Q: What surface of the target does this binder cover?

A: A mostly helical face of a YbjN domain-containing protein from Cyanophyceae, with nonpolar side chains set among serines, threonines and a few charges. All structures and binding outcomes here are computed, not measured.

Q: The target sequence is: MAVSSETTLDSSALSATAPLDYIDIIETVISSLADADSAQVSHTGSGTIWKFRYGQLEVFVQLTGSSEDDLFTVWAKVFPLSESTDATLLQRLLTLNWADTLEARFALYDDHITMVASRTVADLSAGEISRAITLVASIAATYAEGLPS

The starting 66-residue minibinder is: QLLIKYWNKLSDAEKADLKEAAKAIKASGKEDHRTIFAALDILVKKHGNPPLFDAGYQFIALKLSQ

Computed backbone of the complex, before any changes:
Amino acid sequence: MAVSSETTLDSSALSATAPLDYIDIIETVISSLADADSAQVSHTGSGTIWKFRYGQLEVFVQLTGSSEDDLFTVWAKVFPLSESTDATLLQRLLTLNWADTLEARFALYDDHITMVASRTVADLSAGEISRAITLVASIAATYAEGLPS
Amino acid sequence: QLLIKYWNKLSDAEKADLKEAAKAIKASGKEDHRTIFAALDILVKKHGNPPLFDAGYQFIALKLSQ
Repeated sequence: MAVSSETTLDSSALSATAPLDYIDIIETVISSLADADSAQVSHTGSGTIWKFRYGQLEVFVQLTGSSEDDLFTVWAKVFPLSESTDATLLQRLLTLNWADTLEARFALYDDHITMVASRTVADLSAGEISRAITLVASIAATYAEGLPS
Repeated sequence: QLLIKYWNKLSDAEKADLKEAAKAIKASGKEDHRTIFAALDILVKKHGNPPLFDAGYQFIALKLSQ
């Protein structure tokens, strides 16, 4: 006979303190955003890396582990650096980092202007994971066609 | 246009809130990421449903494009 306890936190399979499954959350978010059949996952010594397509872009997510000092990073290359990449363009990108990108930012990576969000795993919530992946994908897609004039 | 892949898994209450948020954002003329994600933050917290960021963004972006 099962013992029933209506109000104890210890009796619930839905315990409010249950550990988050970061991988499951990340994969749920990716399945919501990705073009069909585009998602790939790699398991490495540096953790797990996901890649998926969002429109014309590839978006990457990395989780190095589940310890508080581990990192959660989302990025997408927006457009390549070129000889037309001058100080005026870089000033516009810095202005957008203030005005539009929230916890994400334009950065230089692998000869590209890249949209990136990165933080430690400490206190990382499911909402923050979903928000960061959606934000990087959406901003990268917005600016992949170029900066507004 | 973006597909709203998670839409059928949202509750009627979540869908109603997204429709109201899209109307308000469109009426405000402030259609930047700050405005959209401020609205999504409120709704994700209200409903406790992280996938709402994804589906909600796609829905609002679709409505703003119309």

Each step mutates the incumbent, the best binder so far. Binder F53 rests against target G127, S130 and R131. What would you expect F53L to do to binding?

A: Probably weaken it. No reliable binding pose emerges. Leucine may cover this stretch of helix less well than a flat ring.

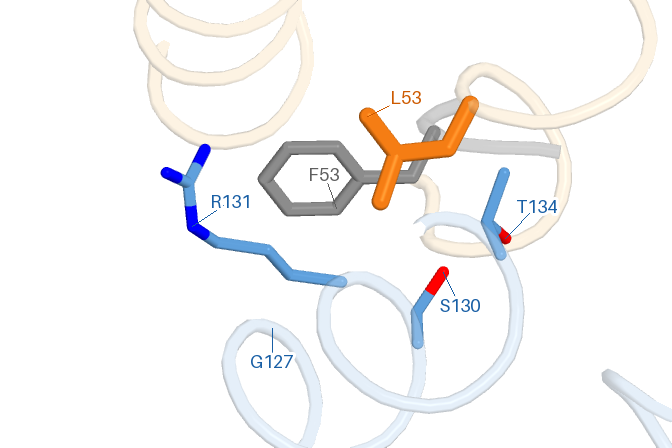
F53L near target G127, S130 and R131, with the old side chain gray, the new one orange and target residues blue. Only one of the repeated predictions is pictured each time, with dashes for its possible hydrogen bonds; the description keeps to bonds found in a majority of the models.

Q: How would you rate F53N, at the same spot?

A: Harmful, most likely. Its placement is uncertain, and a small polar amide seems a poor substitute for the ring.

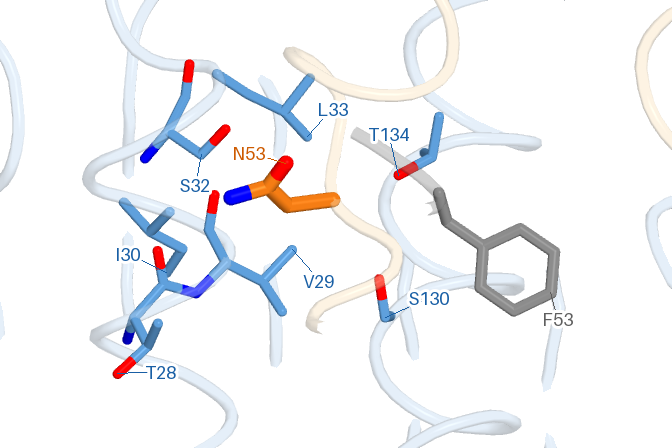
F53N laid onto the earlier pose, near target V29, S130 and T134.

Q: Binder Q58 hydrogen-bonds to the backbone of target S32. Is Q58N worse than the incumbent?

A: Yes, it is predicted to be worse, with no dependable pose. The shorter amide may not reach that backbone.

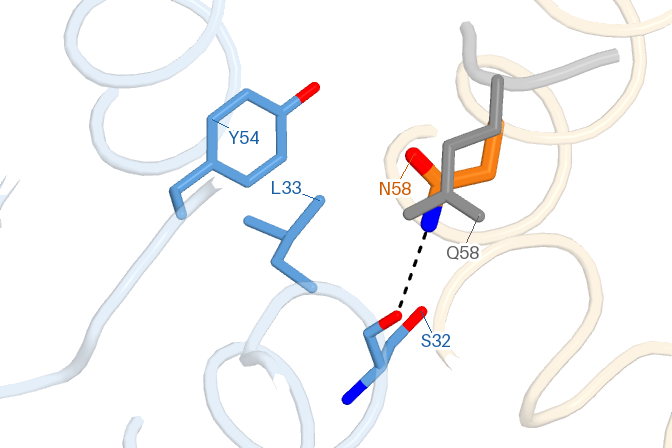
Q58N near target S32, L33 and Y54.

Q: Binder L2 touches target Y54, and binder F37 lies against target L102, R131, T134 and L135. Is L2F with F37D likely to strengthen binding?

A: No, the pair probably weakens it, and the complex is poorly defined. Putting a charge against leucines could be costly, but neither mutation is tested alone.

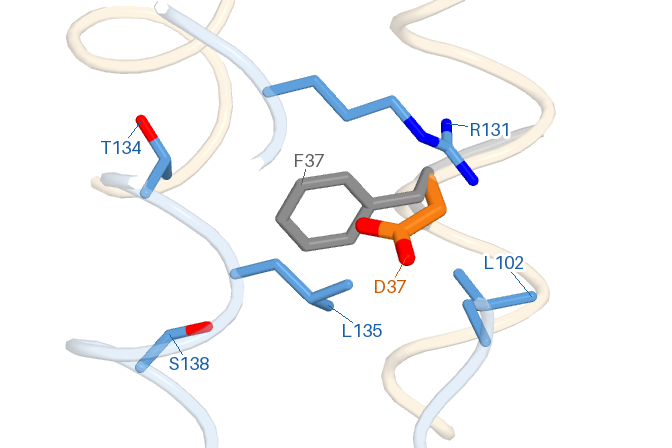
F37D laid onto the earlier pose, near target L102, T134 and L135.

Q: Binder H33 hydrogen-bonds to target D100 and touches target I139 and T142. What's the verdict on H33F?

A: Unfavorable: weaker predicted binding, without a clear pose. Phenylalanine keeps a ring but lacks histidine's hydrogen-bonding nitrogens, which may matter here.

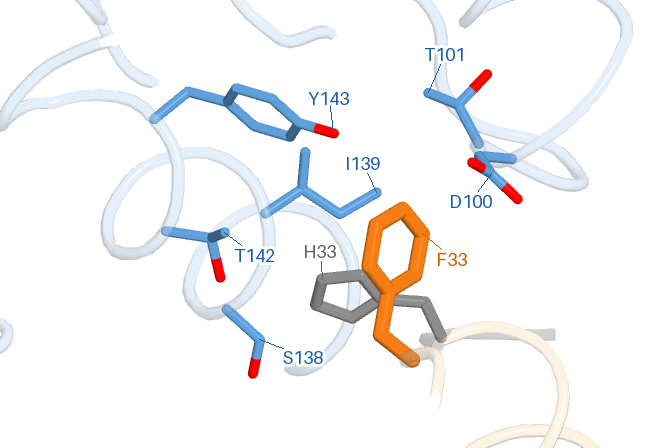
H33F near target D100, I139 and T142.

Q: Binder L3 has no stable target contact, while F53 meets target G127, S130 and R131. What should L3N with F53Y do?

A: Probably strengthen binding greatly, and both enter the incumbent. Y53 keeps the same neighbors, and N3 makes no lasting contact. Binder H33 gains contact with target S138 and a hydrogen bond to target T142, while binder R34 gains a backbone bond to target D100. Tyrosine may seat the interface better, though the credit cannot be divided.

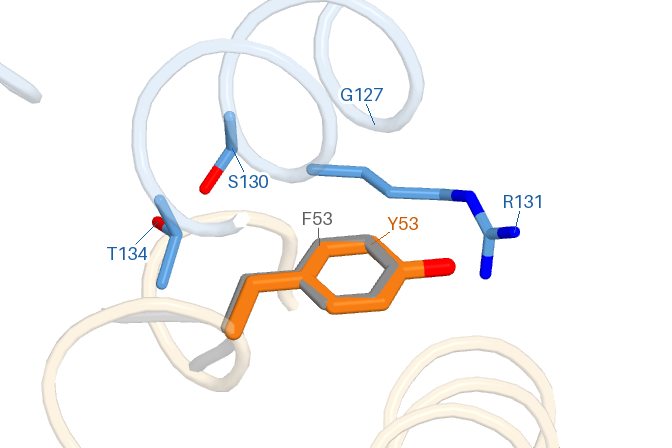
F53Y near target G127, S130 and R131.

Q: Binder Y53 now covers that patch around target G127. How does Y53N rate?

A: Very harmful, most likely. The pose becomes unreliable, again suggesting a need for a broad ring.

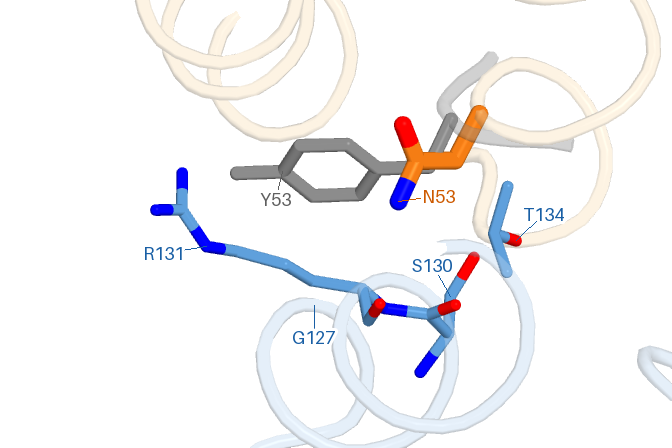
Y53N near target G127, S130 and R131.

Q: Binder D54 touches target S32 and L33, hydrogen-bonding to the serine. Does D54P bind worse than the incumbent?

A: No, it is predicted to be far better and is carried forward. Proline keeps both neighbors without the hydrogen bond. It may help by removing a charge beside leucine and stiffening the early part of binder helix 4.

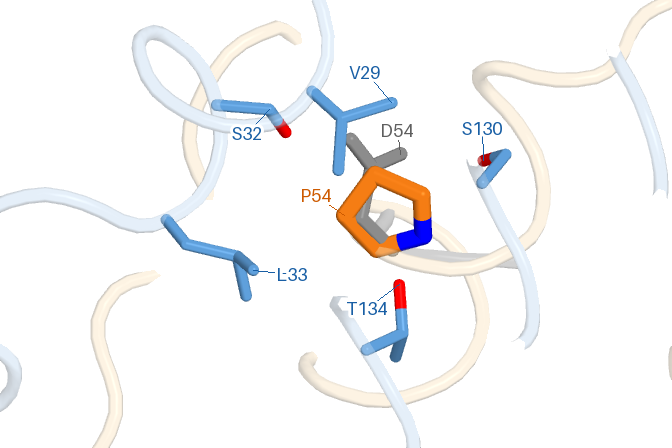
D54P near target V29, S32 and L33.

Q: Binder F37 contacts target L102, R131, T134 and L135. Is F37Y likely to strengthen binding?

A: No, it is probably neutral, so F37 stays. Tyrosine loses target R131 but hydrogen-bonds to target S138 and the backbone of T134 and L135. Those bonds may only repay the cost of taking its hydroxyl out of water.

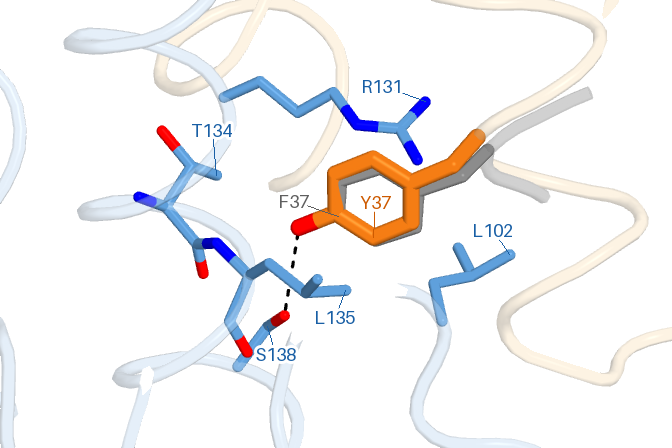
F37Y near target L102, T134, L135 and S138.

Q: Binder H33 now bonds to target D100 and T142 and touches S138 and I139. What's the verdict on H33E?

A: Unfavorable: much weaker predicted binding. Glutamate bonds to target S138 and T142 and touches I139, but loses D100. Repulsion between the two acids is a plausible cause.

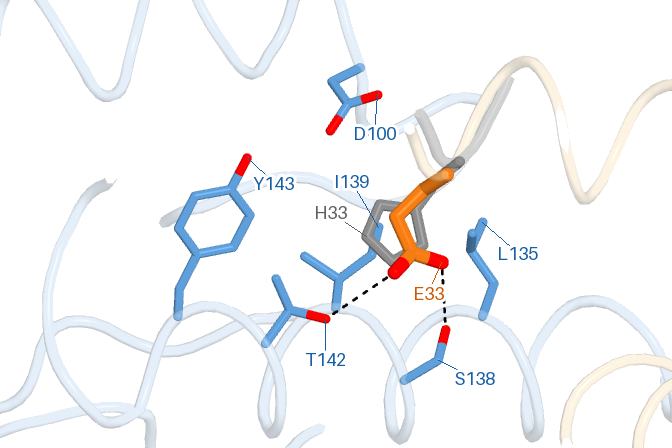
H33E near target D100, S138, I139 and T142.

Q: Binder Y57 leans on target T134 and S138. What would Y57Q do to binding, if anything?

A: Probably nothing, and Y57 stays. Glutamine reaches the same residues, so this ring appears dispensable.

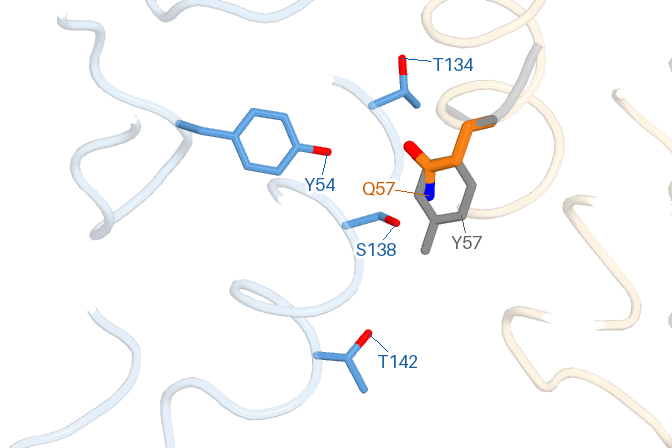
Y57Q near target T134 and S138.

Q: Binder D32 sits near the like charge of target D100, and Y53 covers target G127, S130, R131 and T134. How would you rate D32Y with Y53Q?

A: Very harmful, most likely, with no trustworthy pose. Losing the ring at 53 would fit earlier steps, but D32Y could also contribute.

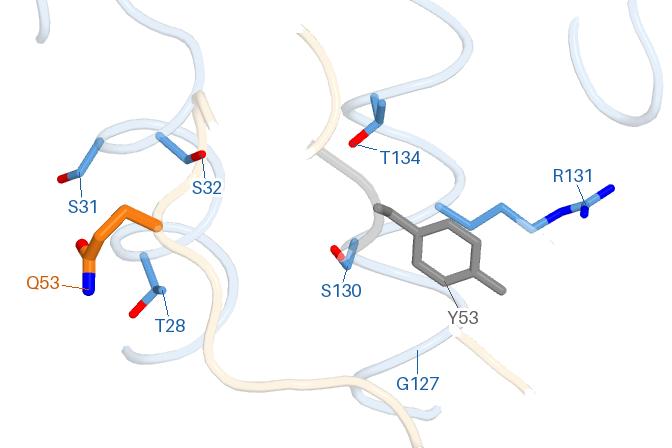
Y53Q laid onto the earlier pose, near target G127, S130 and R131.

Q: Binder D41 forms a salt bridge with target R131. Is D41T worse than the incumbent?

A: No, it is modelled as equivalent, and D41 stays. Threonine hydrogen-bonds to the same arginine, so a neutral polar partner may suffice.

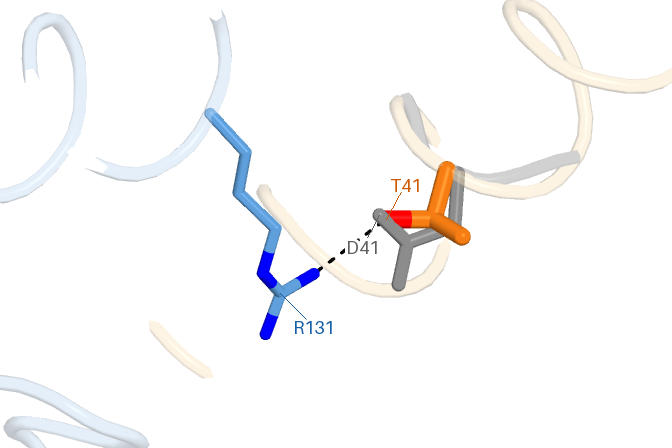
D41T near target R131.

Q: Binder P54 sits against target S32 and L33. Is P54I likely to strengthen binding?

A: No, it probably weakens it greatly, although isoleucine keeps both contacts and adds target V29. Proline's advantage therefore seems to lie in its compact shape or rigidity more than in being nonpolar.

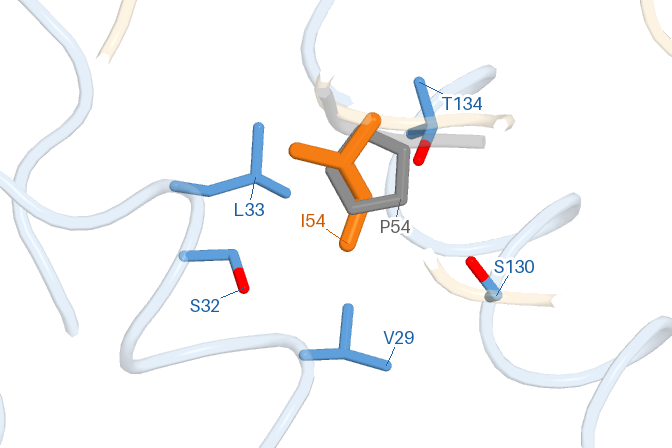
P54I near target V29, S32 and L33.

Q: Binder P51 only grazes target T28 and S130. What's the verdict on P51S?

A: Favorable: stronger predicted binding, and it joins the incumbent. Serine brushes the same residues just as lightly, so the contacts do not explain the gain.

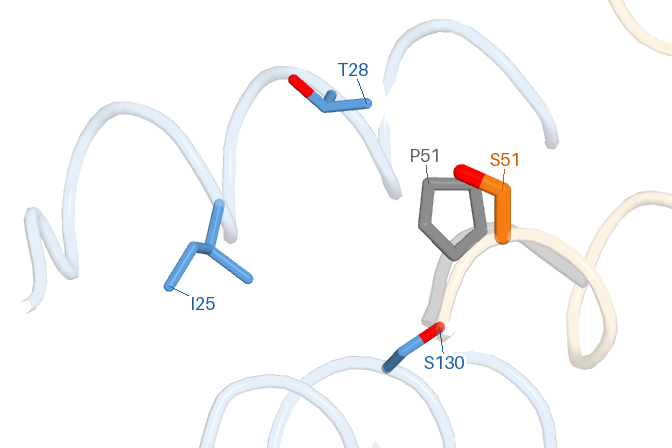
P51S near target T28 and S130.

Q: Binder Y6 touches target S31 and S32. What would you expect from Y6E?

A: Probably no real change, so Y6 stays. Glutamate retains only target S32, suggesting that the other contact adds little.

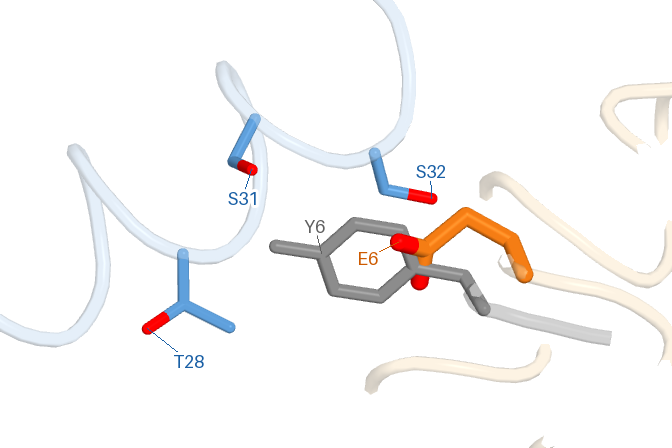
Y6E near target S31 and S32.

Q: Binder R34 bonds through its backbone to target D100. How does R34K rate?

A: Neutral, most likely, and it is not kept. The bond persists, as expected of a backbone interaction, though binder H33 loses its packing against target D100.

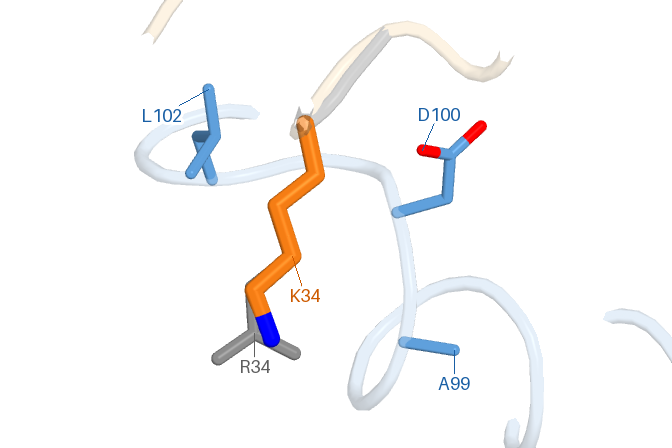
R34K near target A99, D100 and L102.

Q: Binder Y53 meets target G127, S130 and R131, and binder P54 meets target S32 and L33. Is Y53F with P54R worse than the incumbent?

A: Yes, it is predicted to be far worse, with no settled pose. Bulky arginine may fit poorly in proline's place, but its effect cannot be separated from losing tyrosine's hydroxyl.

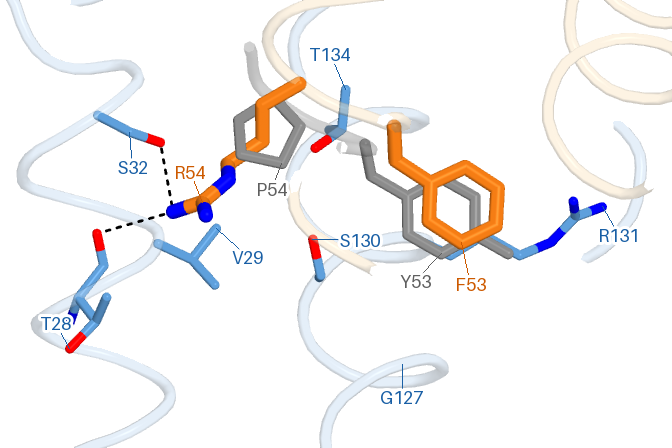
P54R and Y53F near target V29, S32, G127, S130 and R131.

Q: Back at binder R34, with its backbone bond to target D100, is R34S likely to strengthen binding?

A: No, it is probably neutral, and R34 stays. Serine keeps that bond and adds one to the backbone of target A99, while binder H33 again loses packing against target D100. Side-chain length and charge seem to matter little here.

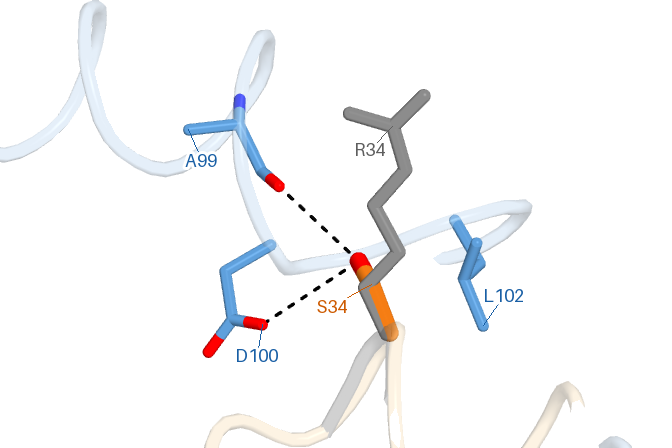
R34S near target A99, D100 and L102.

Q: Which design ranks best overall?

A: The one carrying L3N, P51S, F53Y and D54P. It is predicted to bind far better than the start, with a confidently modelled interface in which binder N3 now hydrogen-bonds to the backbone of target S32.

Its sequence is: QLNIKYWNKLSDAEKADLKEAAKAIKASGKEDHRTIFAALDILVKKHGNPSLYPAGYQFIALKLSQ

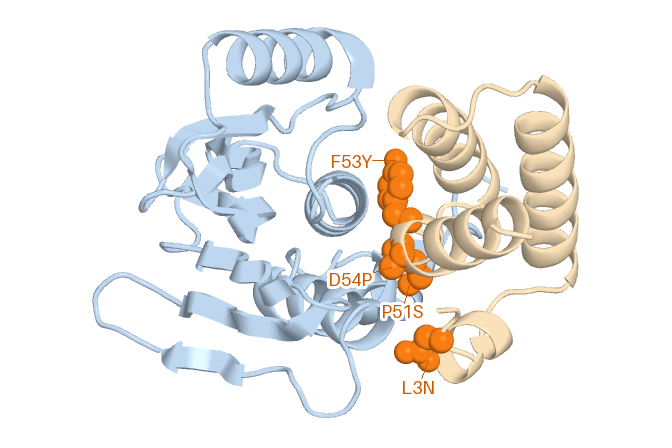
The final complex, with the target pale blue, the binder pale orange and side chains that differ from the start as orange spheres.

Q: So what does this target want from a binder?

A: The predictions favor an aromatic ring at binder 53, tyrosine in the best design, over target G127, S130 and R131. Beside it they favor proline at 54, against target S32 and L33. Histidine is preferred at binder 33, bonding to target D100 and T142, and either phenylalanine or tyrosine suits binder 37, against target L102 and L135. Glutamine outranks asparagine at binder 58, and serine outranks proline at 51.

Binder positions 6, 34, 41 and 57 tolerate the replacements tried. The predictions argue against nonaromatic residues at 53, phenylalanine or glutamate at 33, and aspartate or isoleucine at 54. Aspartate at 37 and arginine at 54 are also suspect, though each appears only alongside another mutation. Extra contacts alone do not ensure stronger predicted binding; the shape and chemistry of each side chain seem to count for more.